Mutating a nanobody against a lactose-specific EIIA protein

The target is the lactose-specific EIIA component of a sugar phosphotransferase system from Erysipelotrichales bacteria. The binding site is an almost entirely helical surface that mixes aromatic and aliphatic side chains with polar groups and many glutamates.

Target sequence: MTEETIQEMSFEIIGYAGNAFSYFYEAVEEMMEENKERAKELYNLGKKELTQAHKVQTDLLISEANGEKVNINVILIHAQDHLMTTIMYERIARQMIRILDKEARL

Starting nanobody: QLQLVESGGGLVQAGGSLRLSCTASGSTSLMGWFRQGPGKEREFVAYINLNLGSTYYADSVKGRFTISRDNAKNTLYLQMNSLKSEDTAVYYCAAFRRDTKDPAVWGKGTRVTVSS

Structure prediction before any mutation:
């Protein structure tokens, strides 16, 4: 696997993870405004983007498992940080939506 | 349709400065610069997350290049200072967008030549 390919895949991971993060953020914002259906739509769009980020990461893992050398570079490390942060934020956003939905019923 | 139009490339003396621009025709969530030097693979230069404003630079350009964005003009900039002959390359704007099957978009590139 070329260094060019790894850097481009890293950019894609950052992009997909960033998209997912922004959708989850918007979903929480919509739930604060009591727009439950829009919040669900945005949350689901975020999950789709996160799935795409995971697919790119899986392609890297498959290449390494098949004996291709995957040179770790700084942008790849940075891409993993974005992905992990977004995964954690998905869980937080889900909890915040649940809390906000419960409060609206009170 | 998202389109990226780069400009600002040219010939510059070593130690000089140059500012690249990339105008996007639509909404983007991530924008960045890559470059391809003669006989080399294309390499990452810098990106900016347009939602958070955070930036990231390749080690080879850190401290010399600055990425920024003018939201009103939907334009990405790369300010290149203290240019070296090694910075000679075609510079490509790249962007990422939401709500599409093919979110990654690349510009056609702008040539930068640094003379010694």
């Amino acid at each position: 696997m070329t260094e060019e390919t790894i850097q481009e895949m890293s950019f894609e991971i950052i992009g997909y993870a960033g998209n997912a993060f922004s959708y989850f953020y918007e979903a929480v914002e919509e739930m604060m405004e009591e727009n439950k259906e829009r919040a669900k739509e945005l949350y689901n769009l975020g999950k789709k983007e996160l799935t795409q980020a995971h697919k790119v990461q899986t392609d890297l893992l498959i290449s390494e498992a098949n004996g291709e050398k995957v040179n770790i570079n700084v942008i790849l490390i940075h891409a993993q940080d974005h992905l992990m942060t977004t995964i954690m934020y998905e869980r937080i956003a889900r909890q915040m939506i649940r809390i906000l939905d419960k409060e609206a019923r009170l | 349709q998202l389109q990226l139009v780069e400009s600002g490339g040219g010939l510059v003396q070593a130690g000089g400065s140059l500012r690249l621009s990339c105008t996007a025709s639509g909404s983007t969530s991530l924008m960045g610069w890559f470059r391809q030097g003669p006989g080399k693979e294309r390499e990452f230069v810098a990106y900016i997350n347009l939602n958070l404003g955070s930036t990231y630079y390749a080690d080879s350009v850190k401290g010399r290049f600055t990425i920024s964005r003018d939201n009103a003009k939907n334009t990405l900039y790369l300010q290149m200072n203290s240019l070296k002959s090694e910075d000679t390359a075609v510079y490509y704007c790249a962007a990422f967008r939401r709500d599409t099957k093919d979110p990654a978009v690349w510009g056609k590139g702008t040539r930068v030549t640094v003379s010694s």

All structures and changes in binding described here are computational predictions, and none has been confirmed by measurement. Numbering runs sequentially along each chain and follows no antibody scheme. Every mutation is in the nanobody, and each mutant is built on and compared with the template, meaning the best design so far.

1. Serines go in place of Asn51 and Tyr56. Asn51 rests against target Ser22, while Tyr56 touches target Val74, Ile75 and His78 and hydrogen-bonds to the Val74 backbone. The predicted takeaway is that binding deteriorates sharply. The mutant has no reliable placement on the target. Serines may be too short to reach these partners, though neither mutation can be blamed alone.

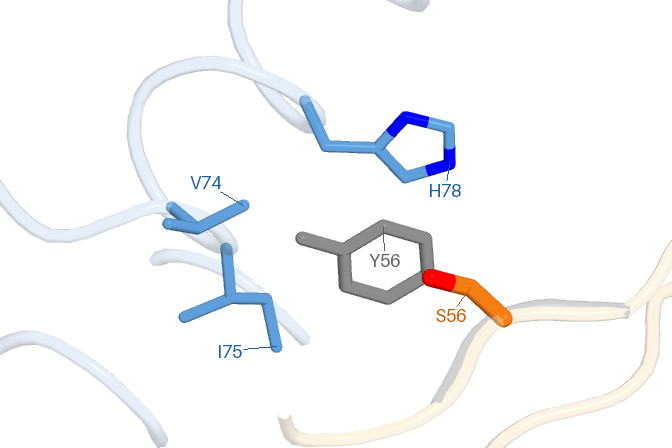
Serine (orange) in place of Tyr56 (gray), overlaid on the template's pose, with target Val74, Ile75 and His78 in blue. Each close-up shows one of several predicted models, with close polar atoms joined by dashes; the text follows the consensus of the predictions, so the two can differ.

2. Leucine goes in place of Phe96, which lies against target Glu12, Gly15 and Tyr16. By the model's reckoning, this mutant is a stronger binder, and it becomes the template. Leu96 keeps the Gly15 and Tyr16 contacts. Binder Leu30 now reaches target Gly15, and binder Asn51 gains target Gly18 and Asn19, although binder Tyr56 and Pro103 lose some packing. The smaller side chain may let neighboring loops settle closer to the helix.

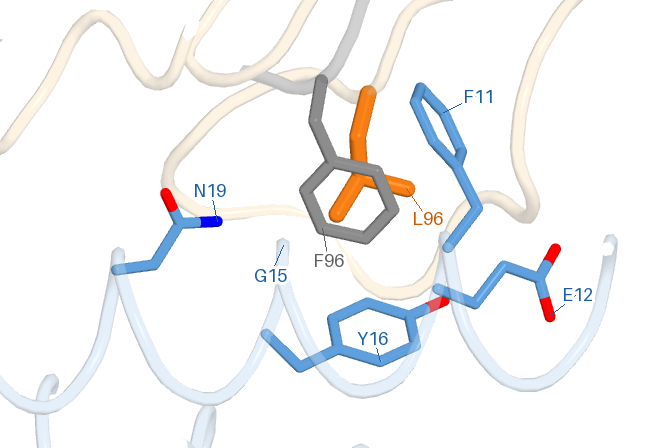
Leucine in place of Phe96, with target Phe11, Glu12, Gly15, Tyr16 and Asn19.

3. This mutant has histidine in place of Tyr56 and glycine in place of Arg98. Tyr56 touches target His78. Arg98 lies along target Asn19 and Tyr23, hydrogen-bonds to Ser22 and forms a salt bridge with Glu26. In predicted binding, the advantage goes to the template by a wide margin. Neither new residue holds a lasting contact, and several contacts elsewhere disappear. Losing arginine's reach and charge is a likely cause, but is not tested separately.

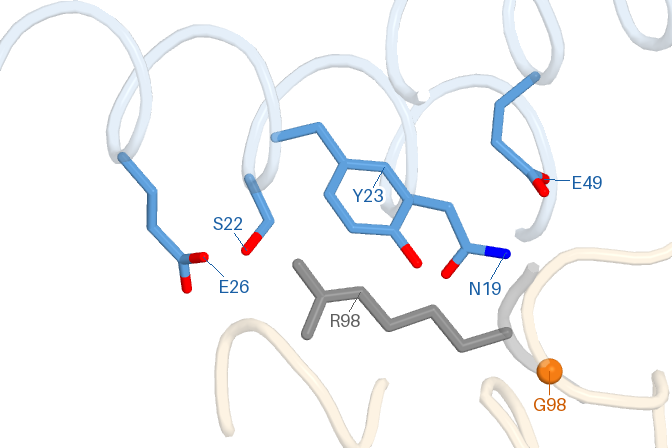
Glycine in place of Arg98, with target Asn19, Ser22, Tyr23, Glu26 and Glu49.

4. Tyrosine goes in place of Met31 and alanine in place of Gly32. Both original residues only graze target Phe11. The upshot is that computed binding deteriorates greatly. No dependable bound arrangement emerges. Added bulk might crowd Phe11 or disturb the nanobody's own packing, but the contacts do not settle this.

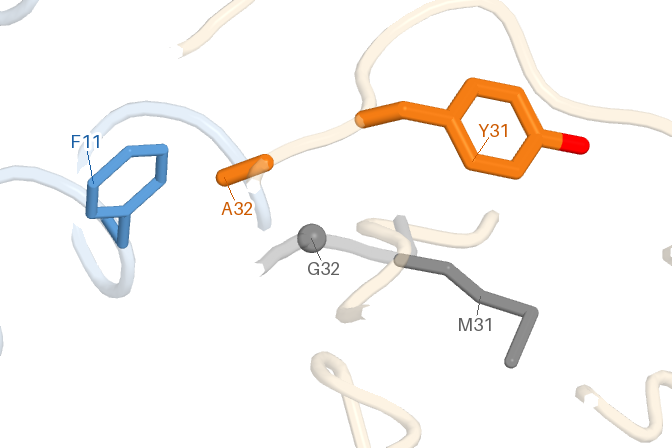
Tyrosine in place of Met31 and alanine in place of Gly32, with target Phe11.

5. Asparagine goes in place of Arg98 and arginine in place of Asp99. Arg98 spans target Asn19, Ser22, Tyr23 and Glu26, while the Asp99 backbone hydrogen-bonds to target Glu49, with the two negative charges close together. The model rates this mutant a much weaker binder than the template, and cannot place it with confidence. An arginine one position along apparently cannot stand in for Arg98, even with a glutamate nearby.

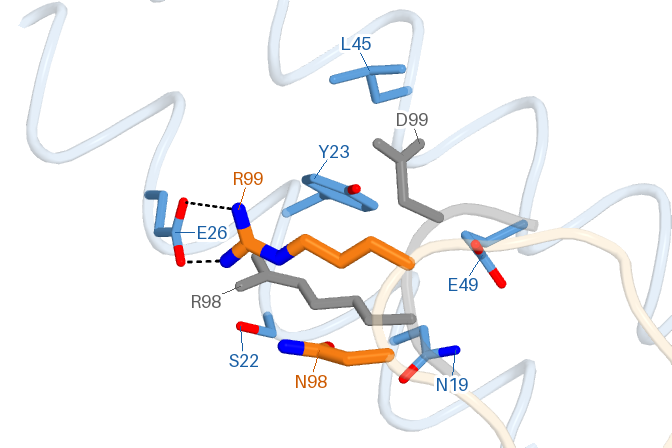
Asparagine in place of Arg98 and arginine in place of Asp99, with target Asn19, Ser22, Tyr23, Glu26, Leu45 and Glu49.

6. Here lysine is in place of Leu30 and tyrosine in place of Asn51. Leu30 nestles against target Phe11, Ile14 and Gly15. Asn51 hydrogen-bonds to target Asn19 and the Gly18 backbone, and touches Ser22. Compared for predicted binding, the template has a large advantage. The mutant's position is uncertain. A charge in a nonpolar patch or a large ring in a close polar contact could each be responsible.

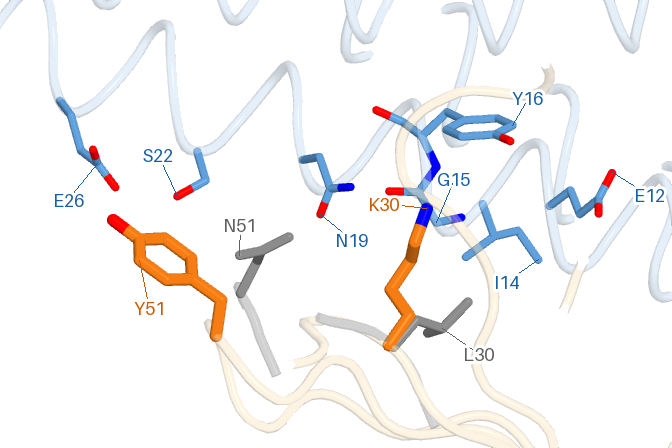
Lysine in place of Leu30 and tyrosine in place of Asn51, overlaid on the template's pose, with target residues including Ile14, Gly15, Asn19 and Ser22.

7. Serine goes in place of Thr100 and glycine in place of Pro103. Thr100 brushes target Tyr16 and Glu49, and Pro103 brushes target Glu12 and Tyr16. The takeaway is that predicted binding improves, so both mutations join the template. Ser100 stays peripheral. The Gly103 backbone takes over a hydrogen bond to target Tyr16 from binder Asp102, and binder Leu96 gains target Glu12. Replacing rigid proline may let the loop fit better, though serine could also contribute.

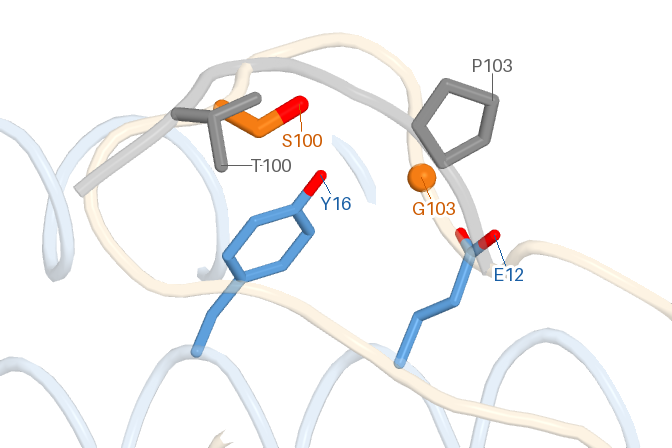
Serine in place of Thr100 and glycine in place of Pro103, with target Glu12 and Tyr16.

8. Aspartate goes in place of Leu52 and asparagine in place of Asp99. Leu52 touches target Phe21. Asp99 leans on and hydrogen-bonds to target Tyr23, and its backbone bonds to the like-charged target Glu49. As modelled, this mutant is the stronger binder, and both mutations are carried forward. Asp52 has no persistent target contact, while Asn99 keeps both hydrogen bonds. Relief of repulsion from Glu49 plausibly outweighs the lost packing, but the two effects are not separated.

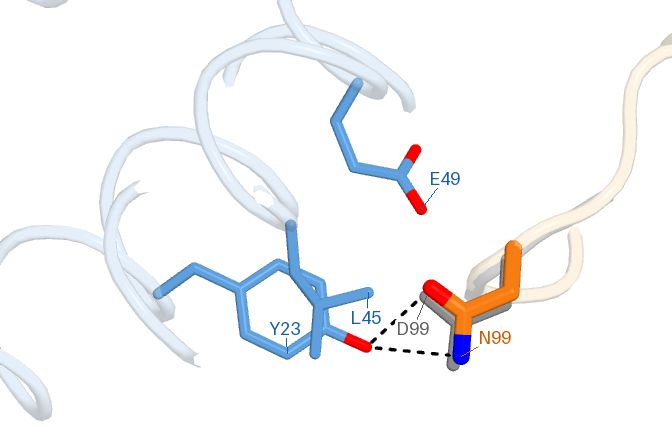
Asparagine in place of Asp99, with target Tyr23, Leu45 and Glu49.

9. Glutamine goes in place of Arg97, whose backbone hydrogen-bonds to target Asn19. Against the template, predicted binding is roughly a tie, and the template stays. Gln97 makes the same bond, which suggests that arginine's charge matters little here.

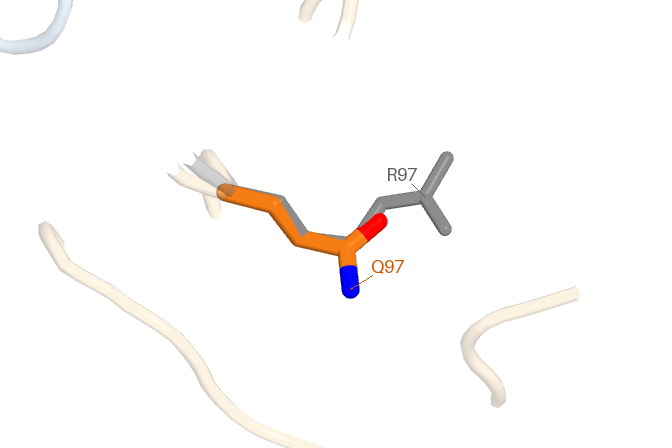
Glutamine in place of Arg97, with no target residue near enough to be drawn.

10. Arginines go in place of Ser100 and Lys101. Ser100 lightly touches target Tyr16 and Gln52, and Lys101 rests on Gln52. In short, binding is expected to hold steady, and the template is unchanged. Arg101 keeps the Gln52 contact, while Arg100 only skims target Tyr16, Glu49 and Gln52. No new salt bridge forms, which may be why the extra charge brings no benefit.

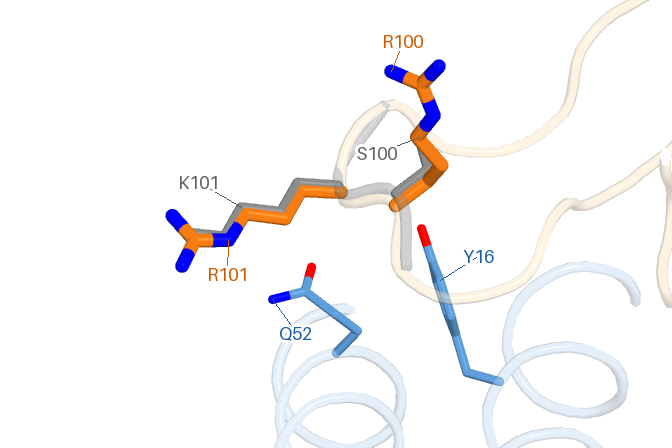
Arginines in place of Ser100 and Lys101, with target Tyr16 and Gln52.

11. Histidine goes in place of Arg97, the residue bonded through its backbone to target Asn19. By the model's estimate, this mutant binds more weakly than the template. The hydrogen bond disappears, and neighboring Arg98 loses its packing against target Asn19. Since glutamine is tolerated, the ring probably shifts the loop: a side chain can matter through the backbone it positions.

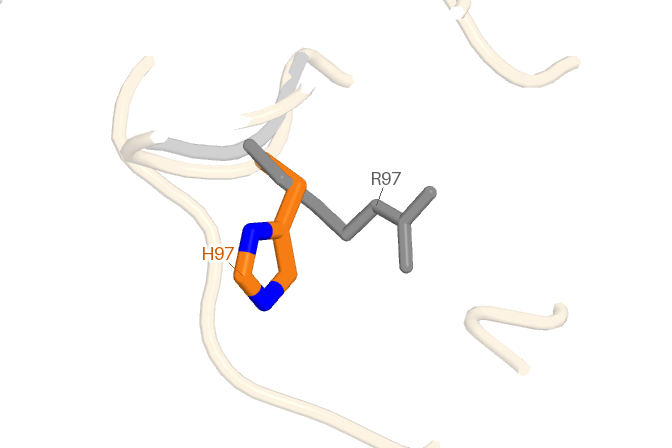
Histidine in place of Arg97, with no target residue near enough to be drawn.

12. Alanine goes in place of Gly32 and lysine in place of Ala94. Gly32 grazes target Phe11, and Ala94 sits against it. On computed binding, the advantage lies with the template. Both new residues contact Phe11, but binder Tyr47 loses that ring, binder Arg42 loses its salt bridge to target Glu8, and binder Leu96 leaves target Glu12. Despite some gains elsewhere, the added bulk seems to displace useful contacts.

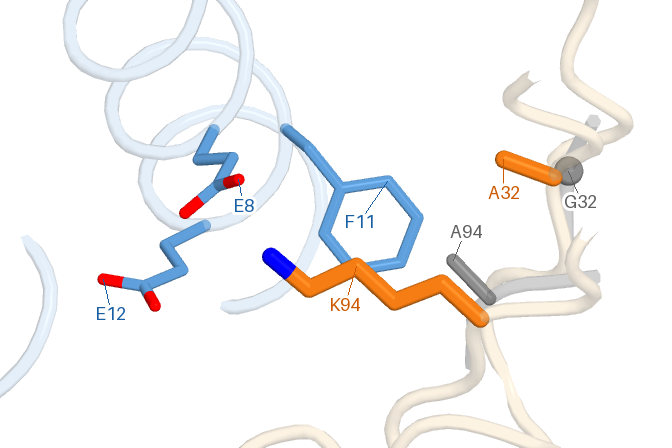
Alanine in place of Gly32 and lysine in place of Ala94, with target Glu8, Phe11 and Glu12.

13. This mutant has arginine in place of Leu30 and lysine in place of Arg97. Leu30 covers target Phe11, Ile14 and Gly15, and the Arg97 backbone bonds to target Asn19. The prediction is that binding deteriorates severely. No convincing complex is found. As in mutant 6, a charge at position 30 probably suits the nonpolar patch poorly, although both mutants carry a second mutation.

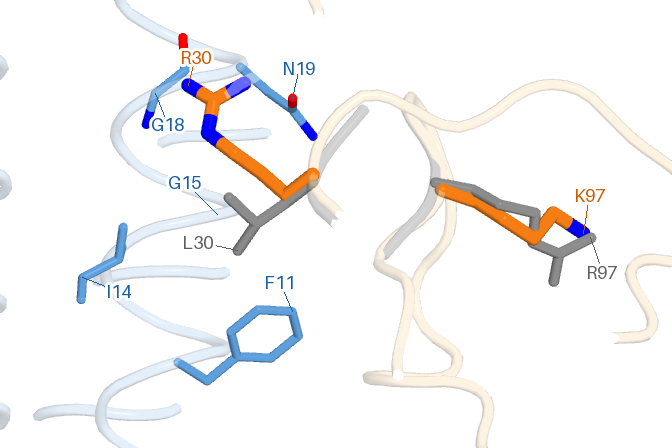
Arginine in place of Leu30 and lysine in place of Arg97, with target Phe11, Ile14, Gly15, Gly18 and Asn19.

14. Aspartate goes in place of Met31 and asparagine in place of Tyr47. Met31 skims target Phe11. Tyr47 lies against target Phe11, Ile14 and His78 and hydrogen-bonds to His78 and His82. The model judges this a far weaker binder than the template, with no trustworthy pose. Asparagine likely cannot replace the ring's broad surface, and an acid near Phe11 may add to the cost.

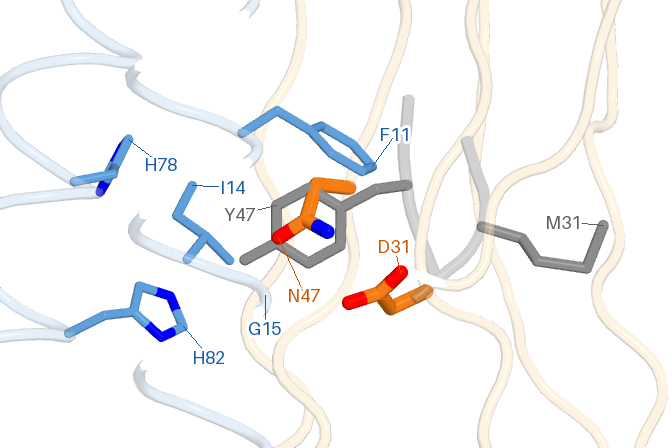
Aspartate in place of Met31 and asparagine in place of Tyr47, with target Phe11, Ile14, Gly15, His78 and His82.

15. Histidine goes in place of Tyr47, which links target Phe11 and Ile14 with His78 and His82. Head to head, predicted binding favors the template. His47 preserves the packing and the His78 hydrogen bond but loses the bond to His82, and binder Asn51 loses its bond to the target Gly18 backbone. The shorter side chain apparently cannot reach both histidines.

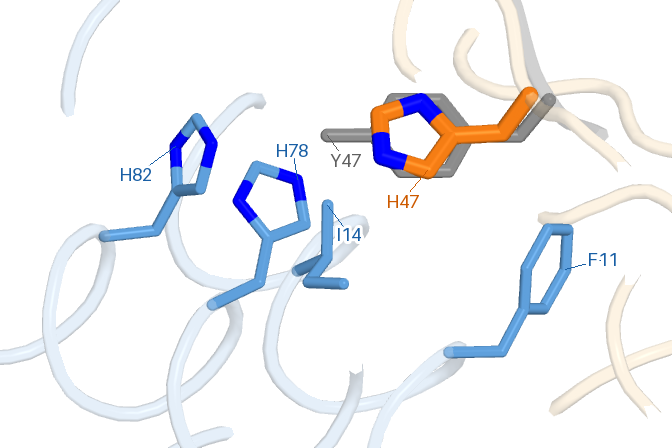
Histidine in place of Tyr47, with target Phe11, Ile14, His78 and His82.

16. Glutamate goes in place of Tyr56, which leans on target His78. The takeaway is that modelled binding holds about steady, so the template is kept. Glu56 touches and hydrogen-bonds to His78, while binder Tyr47 gives up both kinds of contact with that residue. The gain and loss seem to cancel.

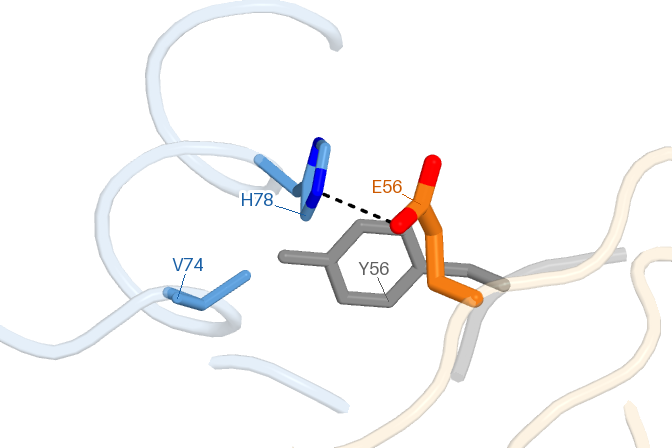
Glutamate in place of Tyr56, with target Val74 and His78.

17. Phenylalanine goes in place of Tyr47 and serine in place of Arg97. Tyr47 combines ring packing with hydrogen bonds to target His78 and His82, while the Arg97 backbone bonds to target Asn19. By the model's reckoning, this mutant binds far more weakly than the template. Phe47 keeps the packing and adds target Ile75, but bonds to neither histidine. Ser97 retains its backbone bond, though binder Leu96 loses target Glu12 and binder Asn99 loses its bond to target Glu49. The missing hydroxyl is a likely cause, perhaps alongside a loop shift from serine.

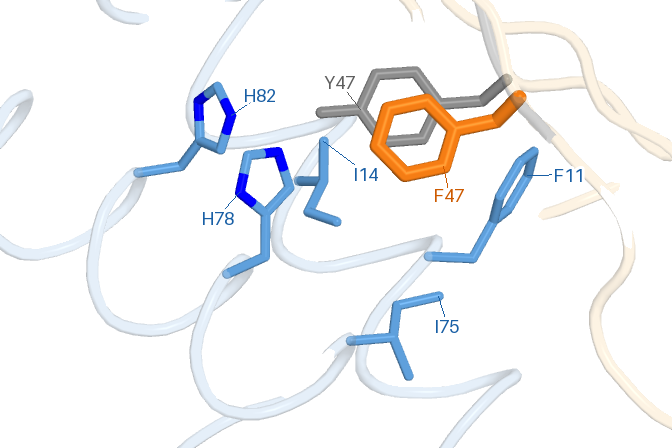
Phenylalanine in place of Tyr47, with target Phe11, Ile14, Ile75, His78 and His82.

18. Histidine goes in place of Tyr47 and asparagine in place of Ser100. Tyr47 engages target Phe11, Ile14, His78 and His82, while Ser100 brushes target Tyr16 and Gln52. For predicted binding, the advantage is the template's. Asn100 makes only glancing contacts, and the hydrogen bonds to target His82 and Gly18 are lost as in mutant 15, so histidine is probably enough to explain the decline.

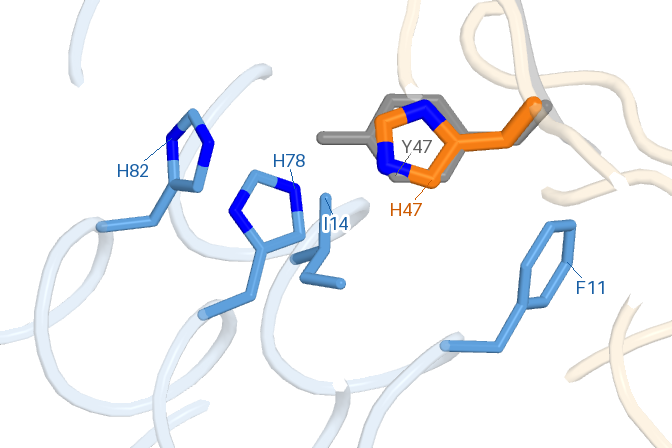
Histidine in place of Tyr47, with target Phe11, Ile14, His78 and His82.

The best design overall is mutant 8, which has a confidently modelled interface and is predicted to bind far better than the starting nanobody. It carries aspartate in place of Leu52, leucine in place of Phe96, asparagine in place of Asp99, serine in place of Thr100 and glycine in place of Pro103.

Final sequence: QLQLVESGGGLVQAGGSLRLSCTASGSTSLMGWFRQGPGKEREFVAYINLNDGSTYYADSVKGRFTISRDNAKNTLYLQMNSLKSEDTAVYYCAALRRNSKDGAVWGKGTRVTVSS

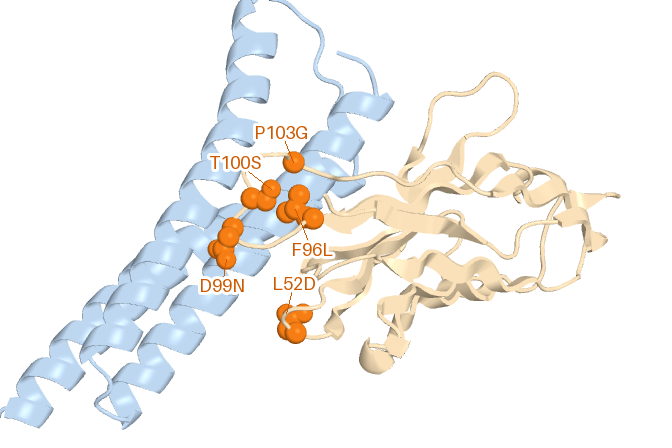
The whole final complex, with the target pale blue, the nanobody pale orange and side chains that differ from the start as orange spheres.

The predictions favor a binder that covers the target's nonpolar patch around Phe11, Ile14 and Gly15 without crowding it, using leucines at binder positions 30 and 96 and small residues at 32 and 94. Tyrosine suits binder position 47, where it supplies both a ring for packing and a hydroxyl for target His78 and His82. Binder Phe34, Arg42, Phe44 and Trp106 also hold the target's stretch from Glu4 to Phe11, but are never varied.

On the polar side, the predictions favor binder Asn51 against target Gly18 and Asn19, binder Arg98 reaching target Glu26, a neutral binder Asn99 beside target Glu49, and a flexible binder Gly103 near target Tyr16. These preferences, like those at 30, 32 and 94, rest on paired mutations. Binder positions 56, 97, 100 and 101 accept some substitutions without predicted gain. The changes to avoid appear to be charge or bulk beside target Phe11, histidine at binder position 97, and any shortening of binder Tyr47 or Arg98.